Mutating a minibinder against the ACT domain protein EC1_19550

The target was EC1_19550, a UPF0735 ACT domain-containing protein from Bacillota; the sequence used may be just one domain of it.

Target sequence: MSKFFVVSSDILPEVLEKVIEARTLLISGKAKRISEAVKEVGISRGTFYKYKDAVFSLDQDQSRRNAVVSMIIKNEKGALSKVLSLVSVKQVNVLAINQTIPINGIHNLSLTLDITDLEISIQALLKLMEAMPMVDKAELVAVE

Starting sequence of the 71-residue binder: SFDEFLAELEKMSIEELEALIARFRAELKEIKREYIESEDIDDDEYKAKSAAVKPRIAHSLLALSQKKQQQ

A model of the two together, with the target as the first chain:
């Protein structure tokens, strides 16, 4: 588990300030693509990805890459398969699936998702999942 | 076809599924390296290539989970 510290921007290497600046451009919509954001601030994509989950500003939301989602779905043939196909279409990489044996037609499961490439909010993804006929509930348990 | 892939997953052993997942994860890692480190592919190419692999990982993990529950 990573330790985080609070430091003044005055002592940050310039490259780390540029990573934060690139994130600000993406969040604000001034840049639509990572390629645009990193070009604007003068860093490589590699530099951005190296530090984007390690450096944050206090006055901006912290970006997280992994999410744990708890789901209740109907125990129907192909139900979980359809959920996984939806998640994958949204550029989510499934890291782990934890499920229990279904009881009384109720299937409880936990998905560990790499959401680094997710282009919509995690809340929007949860709404899409709950809109599926076989999904009774989808809740965000943790963001790491 | 993807449907044929899904059908093949049902026939695989735990060991075969684990090897398959490792292979797909390695493929995705190489695609990420091409995009992030070497910058050989652009944003659209990365999205297309990763979208081809991510569902295969997800469904292989599902098949593995189901096989382990049968034991």

The site had two parts. The binder's third helix lay along a target helix (L80 to V89) and the neighbouring strand (N93 to T100), while the end of its second helix and the start of its third met a polar patch around target R33, R45 and Y49. Every structure and effect on binding below was computed from a predicted interface, and none was measured. Each mutant was built from and compared with the baseline, the best design up to that point.

1. Predicted affinity after P55L stood far above that of the starting design. In the binder's third helix, proline had rested against target S88 alone. Leucine lay against L84, S85 and S88 and made a backbone hydrogen bond to S88. Its longer nonpolar side chain probably covered the target helix better, and removing a proline, which cannot donate a backbone hydrogen bond, may also have steadied the binder's own helix. This mutant became the baseline.

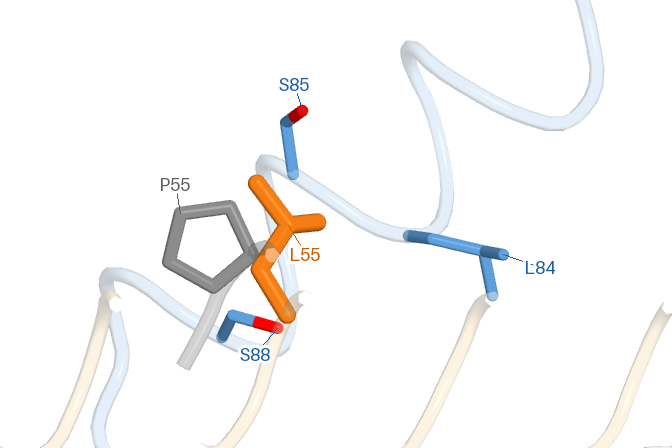
P55L beside target L84, S85 and S88, with the old side chain gray, the new one orange and target residues blue. Here and below, any dashes link polar atoms that lie close in one sampled model; a bond that most other predictions lack is treated as absent in the text.

2. With I41Y and K54S together, the interaction was predicted to be essentially unaffected. Binder loop residue 41 bonded to target R45 through its backbone, which tyrosine did as well as isoleucine. In the third helix, K54 had touched target S88, Q91 and N93 and hydrogen bonded to Q91; serine kept only the S88 contact. The lysine's bonds therefore seemed dispensable, unless the tyrosine offset their loss. The baseline stayed.

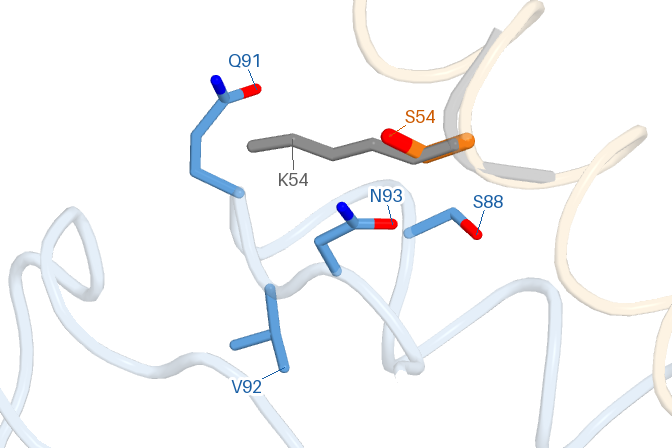
K54S with target S88, Q91, V92 and N93.

3. Once L28F and A58L were in the sequence, predicted affinity was lower. In the binder's second helix, F28 settled against target N93, which leucine had only grazed. In the third, L58 added target V87 and S88 to alanine's contacts with L84 and V94. Further away, binder D43 and K47 lost hydrogen bonds. The extra bulk may have shifted the binder, though neither mutation could be blamed individually. Both were dropped.

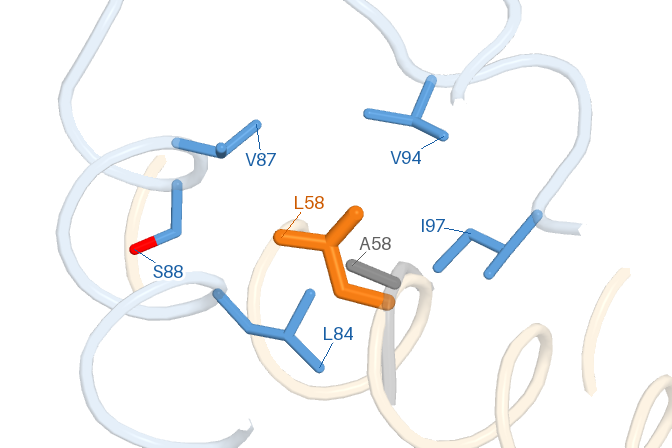
A58L among target L84, V87, S88, V94 and I97.

4. D44E retained the baseline's predicted affinity. Aspartate, near the start of the binder's third helix, had formed a salt bridge with target R33, whereas the longer glutamate hardly met it. That bridge apparently contributed little, as is common for charge pairs exposed to water. D44 was kept.

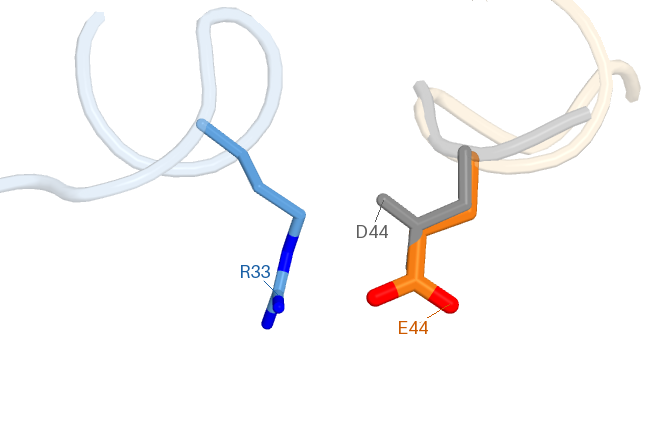
D44E next to target R33.

5. With L55K, the binder was predicted to grip the target worse. Lysine preserved the backbone hydrogen bond to target S88 but lost leucine's packing against L84, S85 and S88, and binder L62 and S65 lost their contacts with target I97. Avoiding proline was evidently not the whole story: the position seemed to need a nonpolar side chain that covered the target helix. Leucine stayed.

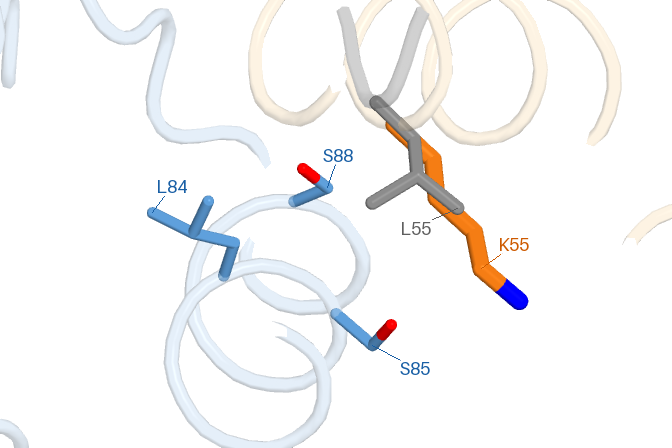
L55K with target L84, S85 and S88.

6. Predicted affinity after A58Y and L61H stood far below the baseline's. In the binder's third helix, A58 had sat against target L84 and V94, and L61 against V94, L95 and I97. The mutant could not be placed reliably on the target, so its contacts were unknown. A bulky ring at 58, a polar ring at 61, or both may have disrupted this hydrophobic centre. The pair was discarded.

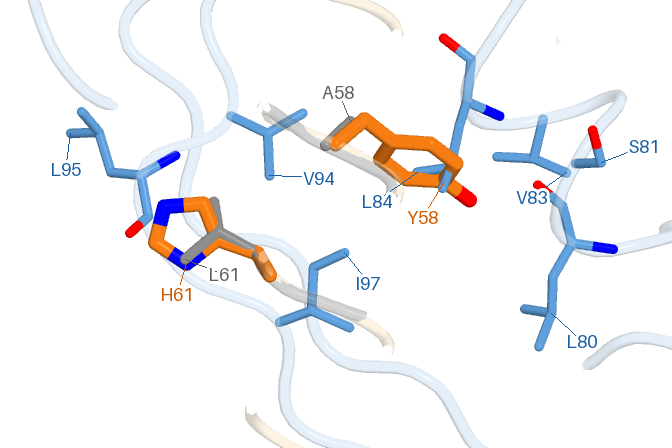
A58Y and L61H laid onto the earlier design's pose, with target L80, S81, V83, L84, V94, L95 and I97.

7. Under S65T, the modelled interaction was about as favourable as before. Late in the binder's third helix, serine had hydrogen bonded to the backbone of target I97. Threonine, which also carries a hydroxyl, did the same, and its extra methyl group found no new partner. The baseline was unchanged.

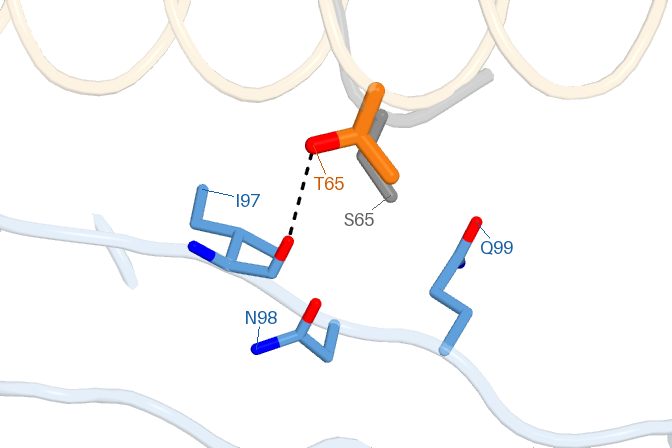
S65T beside target I97, N98 and Q99.

8. Once L28I was in place, predicted affinity was essentially unchanged. Leucine had only brushed target N93 from the binder's second helix, and isoleucine made no consistent contact. Exchanging similar side chains at the fringe of the interface seemed to matter little, and L28 remained.

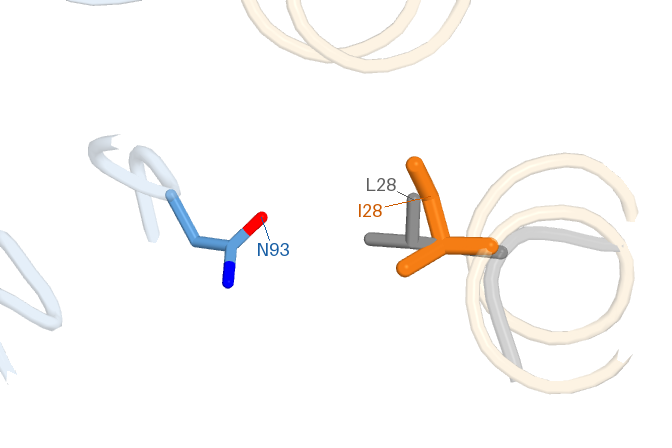
L28I near target N93.

9. K54Y with S65N improved predicted affinity over the baseline. Binder Y54 gave up lysine's hydrogen bonds to target Q91 but lay across S88, Q91, V92 and N93. Binder N65 kept serine's bond to the I97 backbone, added one to the Q99 backbone and packed against I97. A broad ring can cover the turn between helix and strand, and an amide can both donate and accept hydrogen bonds at a strand edge. Either or both could have produced the gain, and both entered the baseline.

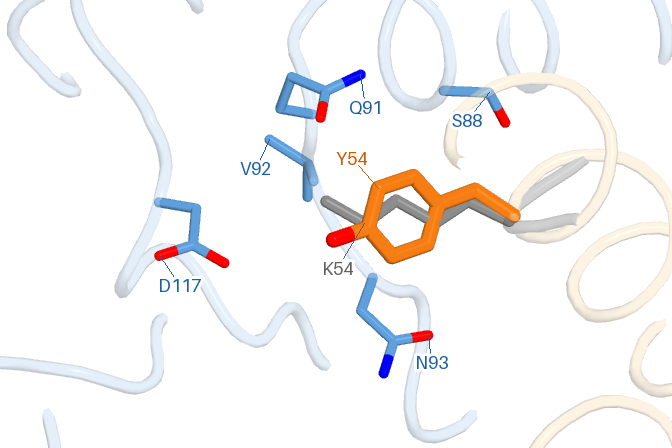
K54Y with target S88, Q91, V92, N93 and D117.

10. With S50K, the binder was expected to grip the target better. Serine in the third helix had hydrogen bonded to target Q91. Lysine kept that bond and also formed a salt bridge with target D117, while binder K32 lost its own bridge to that residue. Position 50 was perhaps the better place from which to meet this negative charge. The mutation was carried forward.

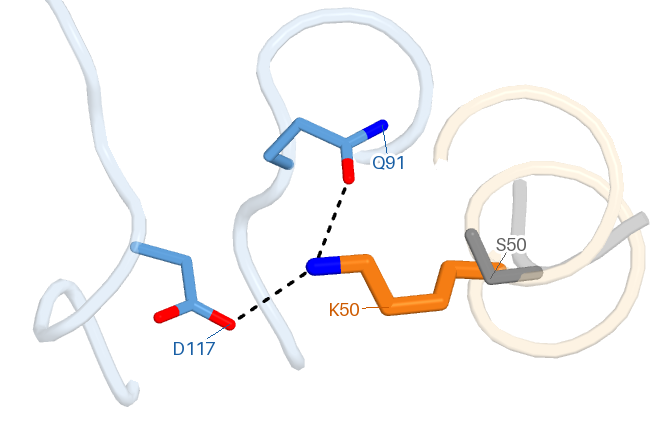
S50K with target Q91 and D117.

11. Predicted affinity after K47E fell below the baseline's. In the binder's third helix, K47 had formed a salt bridge with target E119. Glutamate kept the contacts with target Q91 and found a bridge to R33, but it put a negative charge close to E119. Replacing attraction with repulsion probably cost more than the new bridge returned, and K47 was retained.

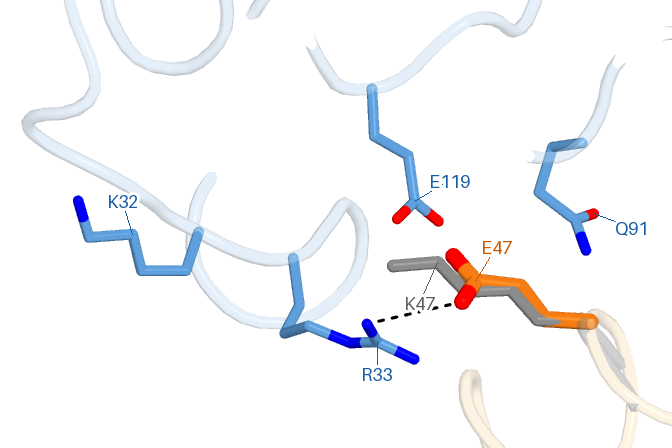
K47E among target K32, R33, Q91 and E119.

12. Under Y54F, the interaction was predicted to be about the same. Phenylalanine covered target S88, Q91, V92 and N93 just as the binder's tyrosine had, suggesting that the ring made these contacts and the hydroxyl added little. The baseline kept Y54.

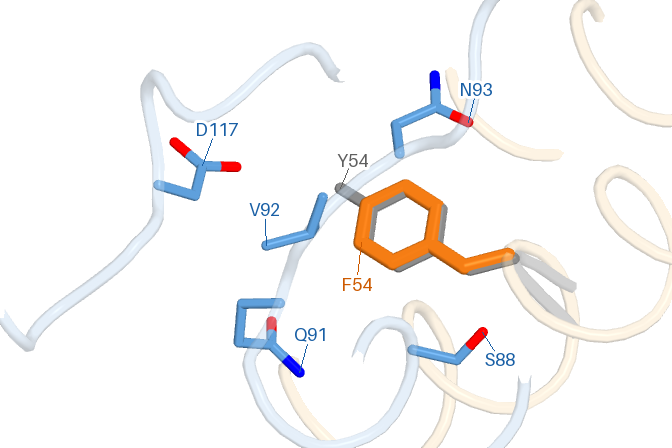
Y54F with target S88, Q91, V92, N93 and D117.

13. Once L62F was introduced, computed affinity hardly moved. Leucine in the binder's third helix had rested against target L80 and I97. Phenylalanine touched these and Q99 too, while binder L55 lost its packing against target S88. There appeared to be room for a ring but no net benefit, so L62 stayed.

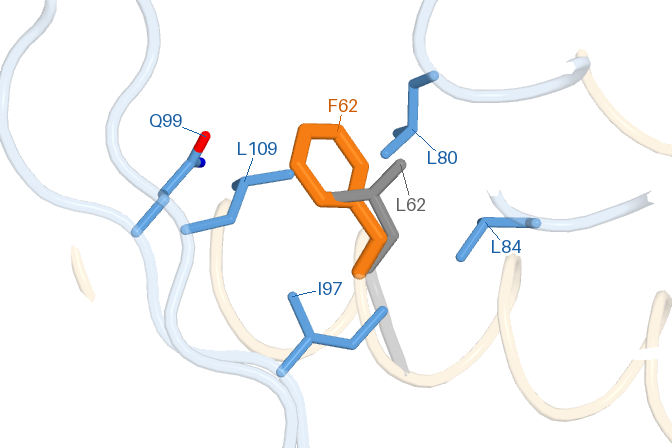
L62F among target L80, L84, I97, Q99 and L109.

14. Y35Q with L62A roughly retained the baseline's predicted affinity. Y35, in the binder's second helix, had hydrogen bonded to target R45 and lain against R45 and Y49; glutamine only skimmed target K32 and R33. Alanine at 62 largely gave up leucine's packing against target L80 and I97. Binder I36 shifted from target Y49 to I34, but the contacts did not explain why such losses cost so little. Neither mutation was adopted.

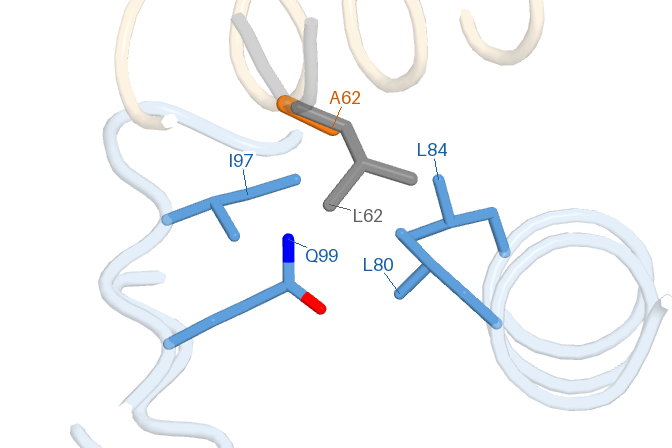
L62A with target L80, L84, I97 and Q99.

15. With A58M, the binder was predicted to hold the target less well. Methionine added target V87, S88 and I97 to alanine's contacts with L84 and V94. However, binder K50 lost its salt bridge to target D117, and binder D43 and L55 lost hydrogen bonds. This single mutation echoed the leucine and tyrosine mutants at 58, suggesting that a larger side chain here unseated other parts of the interface. Alanine stayed.

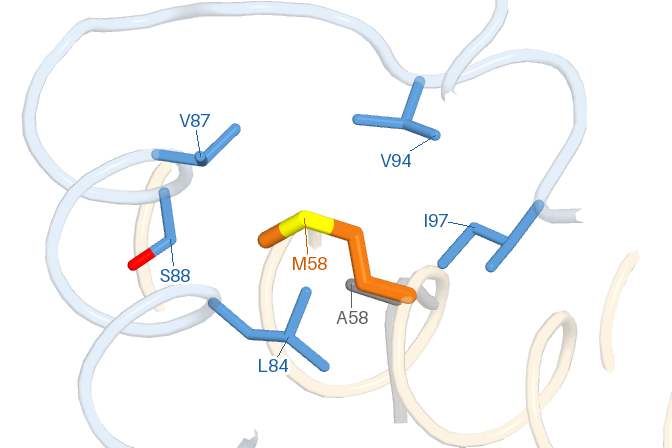
A58M among target L84, V87, S88, V94 and I97.

16. Predicted affinity after K32Q stood level with the baseline's. By then K32, in the binder's second helix, had no salt bridge and simply leaned against target Y49. Glutamine did likewise, so the charge seemed unnecessary. The baseline was unchanged.

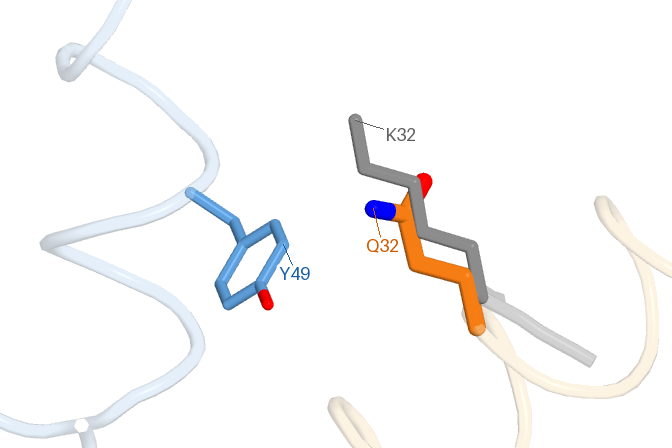
K32Q beside target Y49.

17. Under Y35H, the modelled interaction was essentially unaffected. Histidine kept none of the binder tyrosine's contacts with target R45 and Y49. Binder K32 and I36 also left Y49, with I36 meeting target I34, and binder I41 lost its bond to R45. As with glutamine at 35, this end of the interface apparently rearranged at little cost. Y35 was kept.

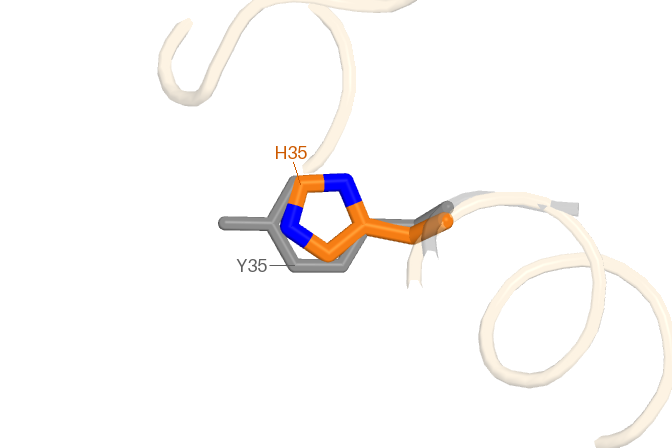
Y35H, with the old binder laid onto the new pose and no target residue close enough to be drawn.

The best design was mutant 10, carrying S50K, K54Y, P55L and S65N. Its interface was confidently modelled, and its predicted binding was far better than that of the starting design.

Final sequence: SFDEFLAELEKMSIEELEALIARFRAELKEIKREYIESEDIDDDEYKAKKAAVYLRIAHSLLALNQKKQQQ

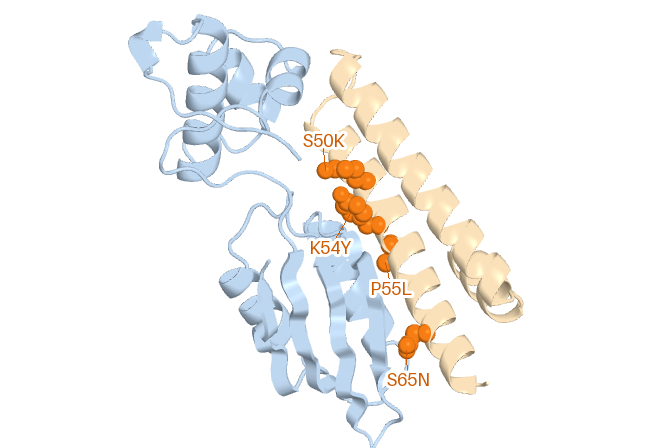
The whole final complex, with the target pale blue, the binder pale orange and side chains that differ from the start as orange spheres.

Against this target, the predictions favoured an interface carried by the binder's third helix. At its centre they favoured leucine at 55 against target L84, S85 and S88, and a small alanine at 58 against L84 and V94. Nonpolar L61 lay along the target strand, though it was never tested alone. An aromatic ring at 54 and asparagine at 65 helped as a pair, and lysines at 47 and 50 complemented target E119 and D117. Binder positions 28, 32, 35, 41, 44 and 62 each tolerated a substitution without a gain. The predictions argued against proline or lysine at 55, bulk at 58 even when it added contacts, and a negative charge at 47.